Mutating a nanobody against a bacterial histidine kinase

The target is a histidine kinase from Bacteria, shown here as a sequence that may be one domain of the whole protein: MLATLQHHASAINWQQLLSEIISSFDCTTGTIHFLDKDSGMLKLKAQQGIPEFLVPKLSEIPIGKGMAGIAAERKEPVEMCNLQTDNSGVARPAAKETKVEGSIAVPMLLKGNLYGTLGIAKPVPYDFTKEEQNSLMQIGEEMSRYIQEHATAGSSSV
The starting binder is a nanobody, numbered sequentially along the chain shown: QVQLVESGGGLVQAGGSLRLSCAASRRNKVLLTTAWFRQAPGKEREFVAKIEWIGGSTTYGDSVKGRFTISRDNAEYLVYLQMDSLKPEDTAVYYCAAAPKLPRGTSPEEFDYWGQGTQVTVSS

Folding the sequences together gives this model.
């Protein structure tokens, strides 16, 4: 019983959660970034489908830059039907090197507060429906709630 | 978009065992918690067990602790309820329920999706 209670406080396997999200939306590629409040940067926590040579380029993303940074800044989903043909400037050059096309980034929000971003993509053009975007936003909210609860309970006396 | 289908119900003698399965047909949804509830005739739905998708955290209702075990198969995305040492009082329709969140409580209102239920009957 006591071990079970301590198990309830154990950390989420973020890589496994990301893989489940990617599979559930028929995607191939995804990222989770956490907001680092000290630097103000989005820092990579988990990824799938990103070529190894590109991972350093995606490891820290400023607020307001790229799909993830813009989703974080605007606190709303940012999508692109075909990232490879985008001329808007939203997609950073490193993102285009991943060869994905249909892409979306959502902010991870809890009560209006940003905790990070969740991104998924596939190698074909795709418009994410409003229902899909809402599901991703809901998942992001639950990820944020977990981060808030476990950061307070598991690491700091303050 | 989420459809939950229970299986494995049936008639069993007291002291026996059954294993229920819950299969989720899901598109564009990630289910973070799956639970079992049951409802006997004339009674309210009673929480039986829940399992969180990540970390495997489990919670059990007091009436089933030590006799029932909830588990899941990550590869098949199935959730099981192993019911051992069954009693006539366990007779009920058993419902699979799921949520795209990590509920803090065990009330039915915490769960978004529900199966049709499967009958479990325990004879004396």
């Amino acid at each position: 019983m006591l071990a079970t209670l301590q198990h309830h406080a154990s950390a989420i396997n973020w890589q496994q959660l990301l893989s489940e999200i990617i599979s559930s939306f028929d995607c191939t590629t995804g990222t989770i970034h956490f907001l680092d409040k000290d630097s103000g940067m989005l820092k990579l926590k988990a990824q799938q489908g990103i070529p190894e040579f590109l991972v350093p380029k995606l490891s820290e993303i400023p607020i307001g830059k790229g799909m993830a940074g813009i989703a974080a800044e605007r606190k709303e989903p940012v999508e692109m039907c075909n990232l490879q043909t985008d001329n808007s400037g939203v997609a950073r050059p490193a993102a285009k090197e991943t060869k994905v096309e249909g892409s979306i980034a959502v902010p991870m929000l809890l009560k209006g507060n940003l905790y990070g971003t969740l991104g998924i993509a596939k190698p074909v053009p795709y418009d994410f429906t409003k229902e899909e975007q809402n599901s991703l936003m809901q998942i992001g909210e639950e990820m944020s709630r977990y981060i808030q609860e476990h950061a307070t309970a598991g690491s700091s006396s303050v | 978009q989420v459809q939950l289908v229970e299986s494995g119900g049936g008639l069993v003698q007291a002291g026996g065992s059954l294993r229920l399965s819950c299969a989720a047909s899901r598109r564009n949804k990630v289910l973070l918690t799956t639970a079992w509830f049951r409802q006997a005739p004339g009674k309210e739905r009673e929480f039986v067990a829940k399992i969180e998708w990540i970390g495997g955290s489990t919670t059990y209702g007091d009436s089933v602790k030590g006799r029932f075990t909830i588990s899941r198969d990550n590869a098949e995305y199935l959730v099981y309820l192993q019911m051992d040492s069954l009693k006539p009082e366990d007779t009920a329709v058993y419902y699979c329920a799921a949520a795209p969140k990590l509920p803090r409580g065990t009330s039915p209102e915490e769960f978004d999706y529900w199966g049709q239920g499967t009958q479990v009957t325990v004879s004396s």
Every structure and every verdict on binding below is computed, and none has been tested in the laboratory.

1. The first mutant carries N28R, in CDR1. Where N28R is made, this binder's predicted affinity is preserved, and the working design stays as it is. N28 pairs backbone to backbone with the target's S24 and makes a second backbone hydrogen bond to S135. Its side chain hydrogen-bonds to E132, and the residue also packs against F25 and E132. The model does not place R28 reliably, so its new contacts cannot be read. Arginine is longer than asparagine and positively charged, and an attraction to the acidic E132 may offset what is lost, but the contacts do not settle the matter.

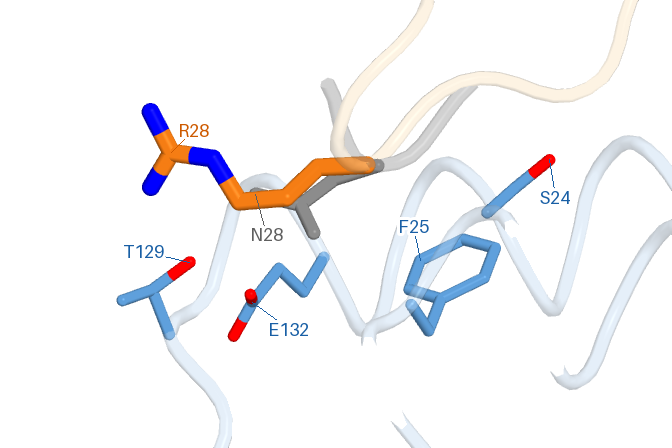
N28R in close-up, with the old side chain in gray, the new one in orange and target residues, including S24, F25 and E132, in blue. Dashes in these pictures mark polar contacts in a single prediction; the text follows the consensus of the predictions, so the two can differ.

2. The next mutation, L32R, is also in CDR1. The binder with L32R is predicted to be a weaker hit than the working design, which is kept. L32 packs against E142 of the target, its only listed contact. R32 has no dependable position in the model, so nothing can be said of what it touches. On charge alone, arginine might be expected to suit the acidic E142. The predicted loss suggests that this attraction does not make up for replacing leucine's compact, uncharged side chain with a long, charged one.

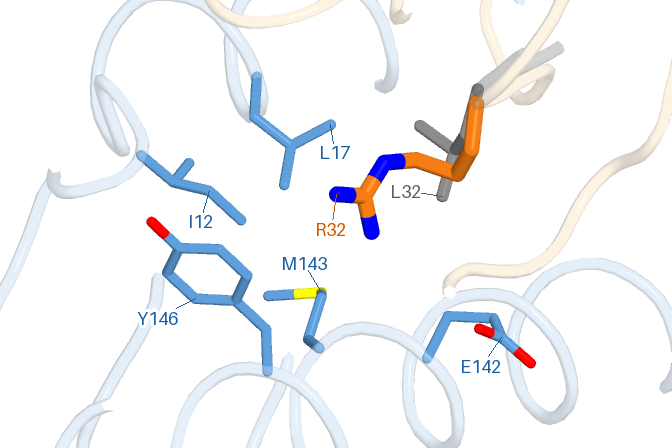
L32R laid onto the earlier design's pose, with target residues E142, M143 and Y146 among those drawn.

3. This mutant combines I54W/G55E, in CDR2, with P100D, in CDR3. It is the I54W/G55E/P100D variant whose binding is assessed here, and that binding is predicted to be stronger than that of the working design. All three mutations are carried forward. I54 packs against I12, N13, Q16 and L17, whereas W54 keeps only I12 and L17 from that set. G55 has no steady contact, but E55 hydrogen-bonds to Y146 and packs against it. P100 merely packs against Q138, while D100 hydrogen-bonds to it through both backbone and side chain. Elsewhere, R26 loses its hydrogen bond to S24. The new polar contacts at positions 55 and 100 plausibly contribute, but the mutations arrive together and their shares cannot be separated.

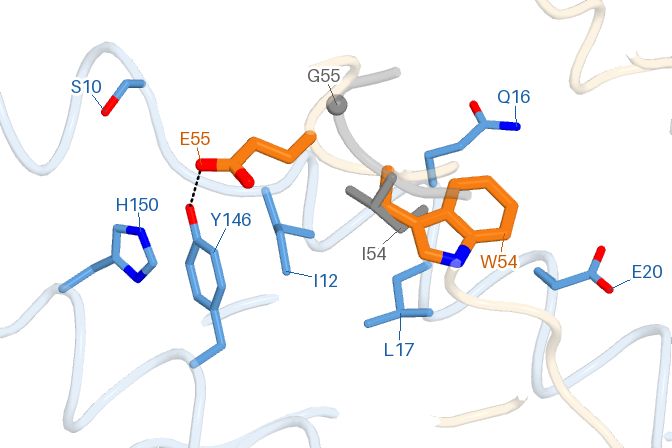
I54W and G55E in close-up, with target residues I12, L17 and Y146 among those drawn.

4. Three conservative mutations come next: V30I in CDR1, E55D in CDR2 and L102I in CDR3. If V30I/E55D/L102I is introduced into the binder, binding to the target is predicted to weaken, so the working design is unchanged. I30 packs against the same target residues as V30, namely E20, I21 and I139, and I102 keeps the backbone hydrogen bond to E142. The visible change is at position 55. E55 contacts Y146, whereas D55 pairs backbone to backbone with S10 and packs there instead. Aspartate has the same charge as glutamate but a shorter side chain, which may be why Y146 is lost. Since the three mutations are tested together, the blame cannot be fixed on E55D.

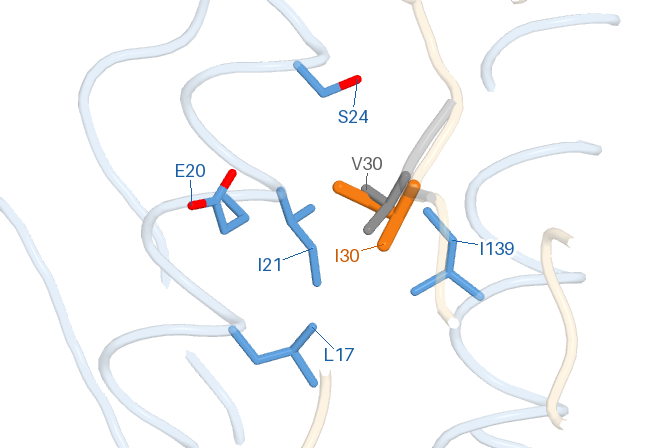
V30I in close-up, with target residues E20, I21 and I139 among those drawn.

5. L32R is now tried in the working design that carries W54, E55 and D100. All told, the L32R variant is predicted to bind the target much more weakly, and it is set aside. As before, the leucine packs against E142, and the arginine's position is too uncertain for its contacts to be described. The predicted penalty is larger than it was in the starting design. Arginine's size and charge again seem a poor exchange for leucine, although the contacts do not show why the cost has grown.

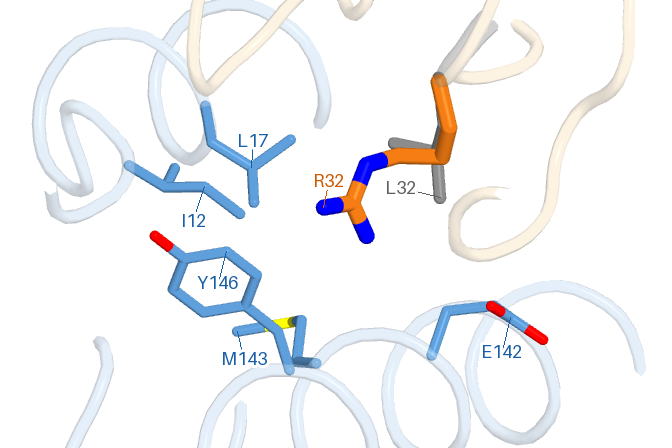
L32R laid onto the pose of the design carrying W54, E55 and D100, with target residues E142 and Y146 among those drawn.

6. N28R is likewise tried in this newer background. Predicted binding after N28R is much weaker, and the working design keeps its asparagine. N28 here pairs backbone to backbone with S24, makes further backbone hydrogen bonds to S24 and S135, and packs against F25. R28 cannot be placed with confidence. The same mutation is predicted to be neutral in the starting design, so its effect depends on the background. One inference is that the bulkier, charged side chain is harder to accommodate here, but the contacts do not prove it.

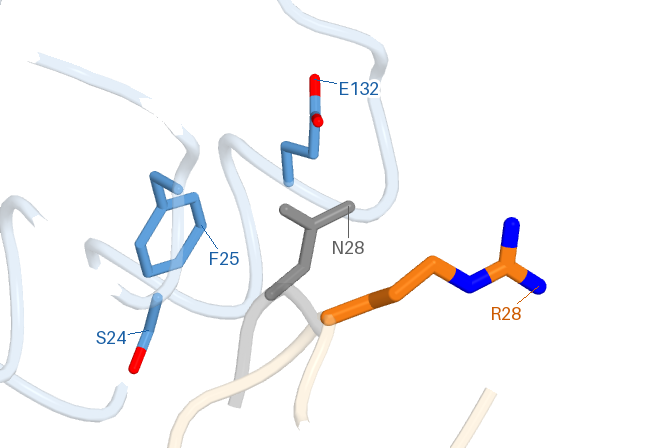
N28R in the design carrying W54, E55 and D100, with target residues S24, F25 and E132 drawn.

7. This mutant has a single mutation in CDR3, L102Y. Where L102Y is made, this binder's predicted affinity climbs, and Y102 joins the working design. L102 offers the target only a backbone hydrogen bond to E142. Y102 keeps that bond and adds packing against Y146, a contact between two aromatic rings that leucine does not make. Other contacts shift as well: W54 gains a backbone pairing with N13, R72 gains a salt bridge with E20, and D100 loses its side-chain hydrogen bond to Q138. Because L102Y is the only mutation, the predicted gain belongs to it, and the added aromatic contact is a reasonable explanation.

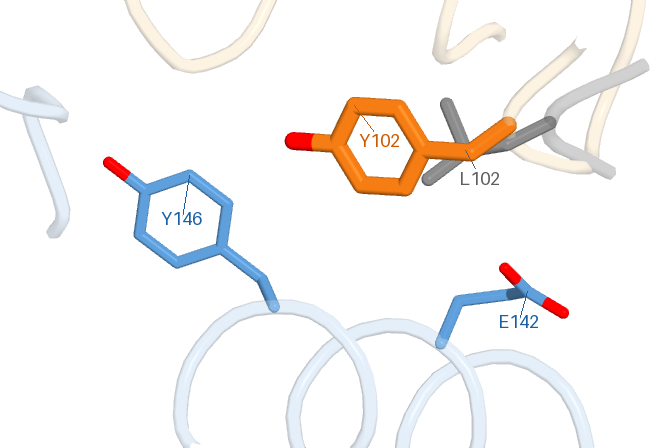
L102Y in close-up, with target residues E142 and Y146 drawn.

8. The next mutant combines L31I, in CDR1, with W53Y and T58V, both in CDR2. The binder with L31I/W53Y/T58V is predicted to be a weaker hit than the working design, which is retained. Position 31 has no steady target contact before or after the change. W53 packs against Q16, while Y53 packs against L17 and E20. T58 lies only at the margin of the interface, near H7, and V58 has no steady contact at all. E55 gains a hydrogen bond to H150, but R104 comes close to the target's R145, where like charges should repel. That repulsion may contribute, though the three mutations cannot be told apart.

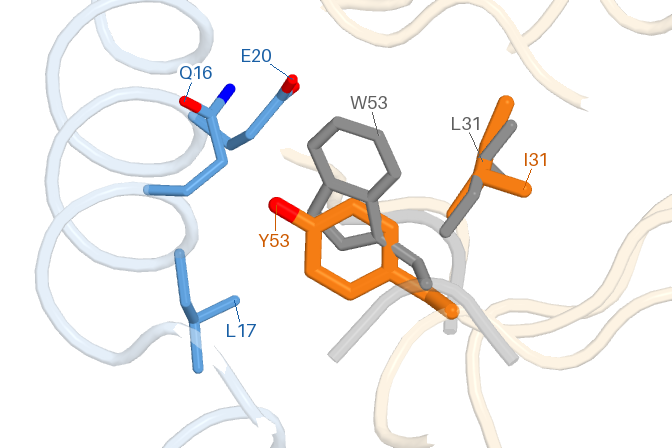
W53Y and L31I in close-up, with target residues Q16, L17 and E20 drawn.

9. L32R is now placed in the design that carries Y102. It is the L32R variant whose binding is assessed here, and that binding is predicted to be far weaker than that of the working design. Leucine therefore stays. L32 still packs against E142, and R32 still lacks a trustworthy position. Across three backgrounds, the predicted effect of this mutation is always unfavorable, which again suggests that a long, charged side chain is a poor substitute for leucine here, even beside an acidic target residue.

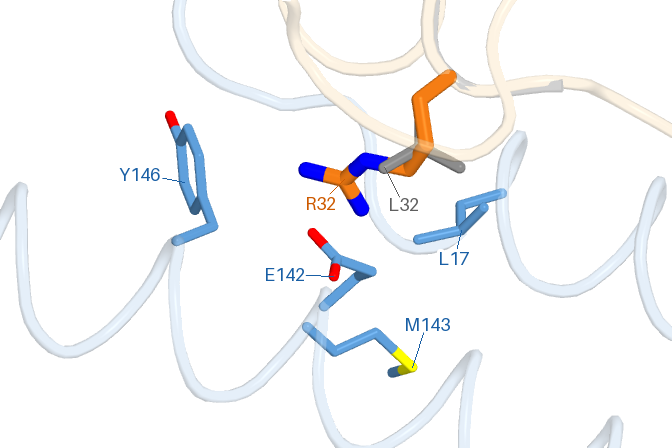
L32R laid onto the pose of the design carrying Y102, with target residues L17, E142 and Y146 among those drawn.

10. N28R is tested in the same Y102 background. If N28R is introduced into this binder, binding to the target is predicted to weaken greatly, and the mutation is not kept. N28 holds its backbone hydrogen bonds to S24 and S135 and its packing against F25. The model leaves the placement of R28 unresolved, so the fate of those contacts is unknown. The result matches the one in the W54/E55/D100 design, and arginine's greater bulk and charge remain the likeliest difference, though only an inferred one.

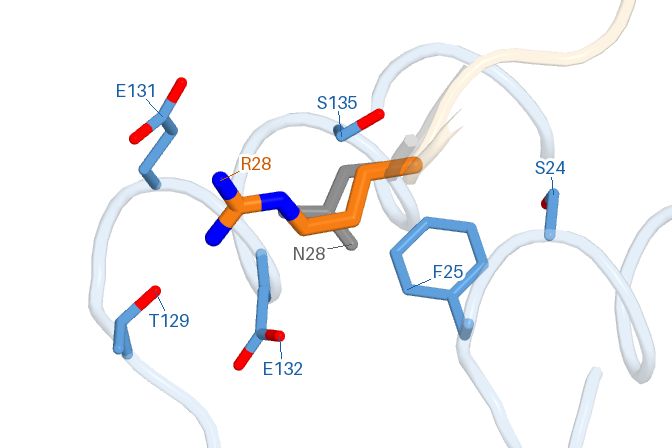
N28R in the design carrying Y102, with target residues S24, F25, E132 and S135 among those drawn.

11. At position 32, leucine now gives way to another uncharged residue, in the mutant L32V. All told, the L32V variant is predicted to bind the target far more weakly, and L32 is retained. The leucine packs against E142, while V32 has no position clear enough to interpret. Valine is also hydrophobic, but its side chain is shorter. Charge therefore cannot be the whole story at this position: the size and shape of leucine seem to matter too.

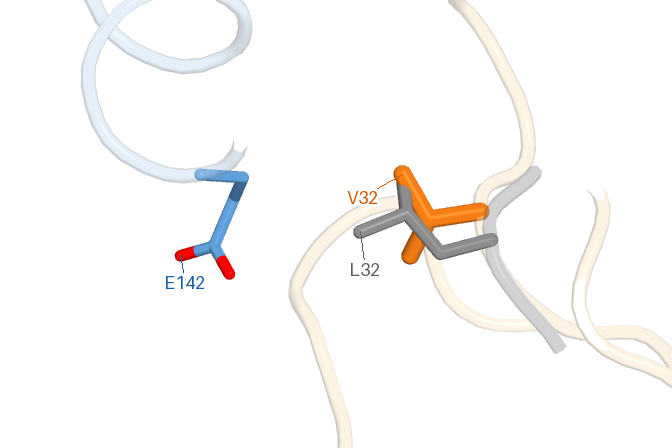
L32V in close-up, with target residue E142 drawn.

12. This mutant carries W53N, in CDR2. Predicted binding after W53N is much stronger, and N53 enters the working design. W53 packs against Q16, whereas N53 has no steady contact with the target. The gains appear next door. W54 now packs against Q16 and E20, giving up E142 and M143, and E55 packs against A11. The salt bridge between R72 and E20 is lost. As the only mutation, W53N earns the predicted gain. A plausible reading is that replacing a large aromatic side chain with a small polar one leaves W54 freer to settle against the target.

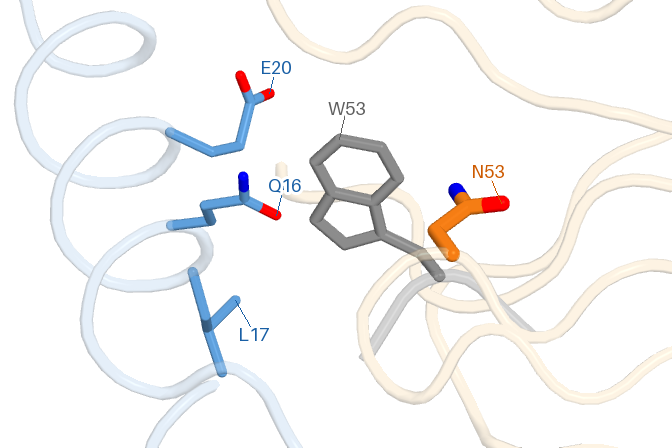
W53N in close-up, with target residues Q16, L17 and E20 drawn.

13. Three mutations are combined here: L32K in CDR1 and W54S/E55V in CDR2. Where L32K/W54S/E55V is made, this binder's predicted affinity slips badly, and none of the three is adopted. L32 packs against E142. W54 pairs with the backbone of N13 and packs against Q16, L17 and E20, while E55 packs against A11 and I12. None of the replacements can be positioned confidently. Serine is far smaller than tryptophan and has no aromatic ring, so lost packing is a likely part of the cost. Lysine also puts a charge where leucine sat, and the combination does not divide the blame.

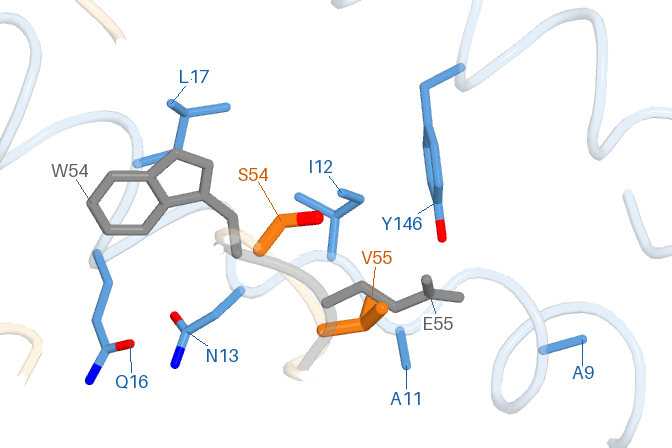
W54S and E55V laid onto the earlier design's pose, with target residues A11, I12, Q16 and L17 among those drawn.

14. K101Y is a single mutation in CDR3. The binder with K101Y is predicted to be a weaker hit than the working design, which keeps its lysine. K101 packs against E142, and so does Y101. The neighboring Y102 changes more: it loses its backbone hydrogen bond to E142 and its packing against Y146, and packs against I12 instead. Tyrosine also removes a positive charge beside the acidic E142. The disturbance of Y102 offers the more visible explanation, though it remains an inference.

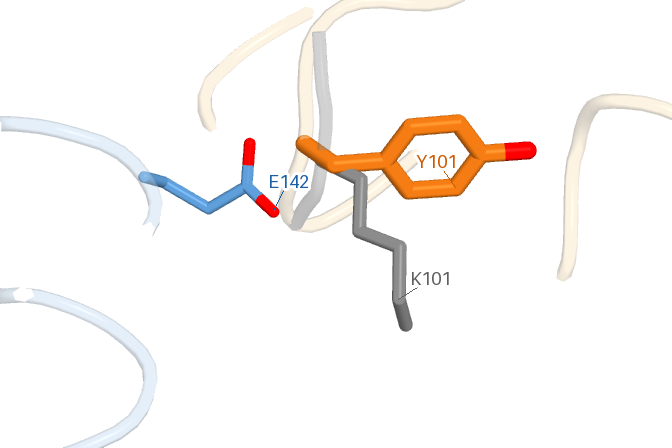
K101Y in close-up, with target residue E142 drawn.

15. This mutant joins N28L/V30M, in CDR1, with K101Y, in CDR3. It is the N28L/V30M/K101Y variant whose binding is assessed here, and that binding is predicted to be far weaker than that of the working design. N28 supplies backbone hydrogen bonds to S24 and S135 and packs against F25 and E132. V30 packs against E20, I21 and I139, and K101 against E142. The new side chains are all too uncertainly placed to compare. K101Y alone is already predicted to be unfavorable, so it may contribute, but the shares of N28L and V30M remain unknown.

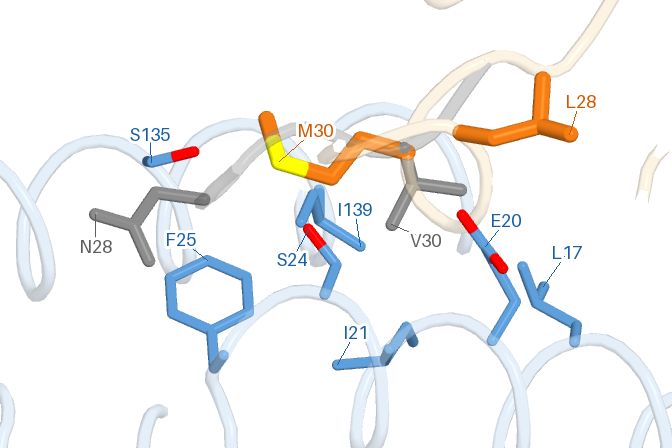
V30M and N28L laid onto the earlier design's pose, with target residues E20, I21, S24, F25 and I139 among those drawn.

The best design overall is therefore the one reached with W53N. It carries I54W/G55E/P100D, L102Y and W53N, and its predicted binding is far stronger than that of the starting nanobody: QVQLVESGGGLVQAGGSLRLSCAASRRNKVLLTTAWFRQAPGKEREFVAKIENWEGSTTYGDSVKGRFTISRDNAEYLVYLQMDSLKPEDTAVYYCAAADKYPRGTSPEEFDYWGQGTQVTVSS

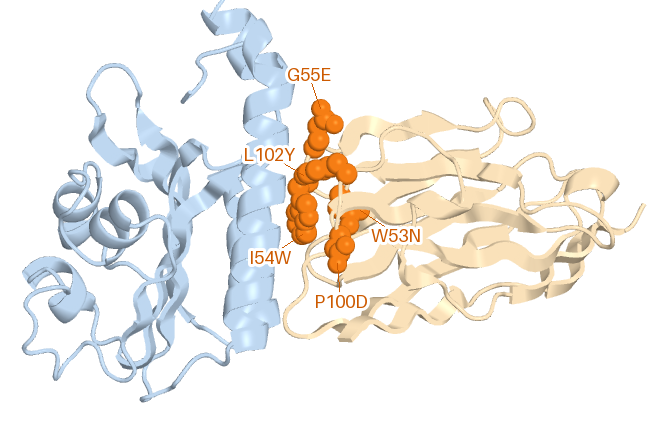
The whole final complex, with the target in pale blue, the binder in pale orange and the side chains that differ from the start as orange spheres.

What the predictions favor is a binder that holds this target through CDR1, CDR2 and CDR3 together. In CDR1, position 32 calls for leucine against E142: arginine is unfavorable in every background, valine is too, and lysine appears only in an unfavorable combination. Position 28 favors asparagine, with its backbone bonds to S24 and S135. Arginine there is neutral in the starting design but costly in the improved ones, and leucine is tested only alongside other changes. V30 sits well against E20, I21 and I139, though its replacements are never tested alone.

In CDR2, a large aromatic residue at position 54 packs against Q16, L17 and E20, and it seems to do so best beside a small polar residue at 53. Glutamate at 55 belongs to the best design, but its own contribution is never isolated. In CDR3, tyrosine at 102 reaches Y146 while its backbone bonds to E142, and lysine at 101 is favored over tyrosine. What to avoid is a charged or shortened side chain at position 32, arginine at 28 in the improved designs, and bulk at 53 that may crowd W54.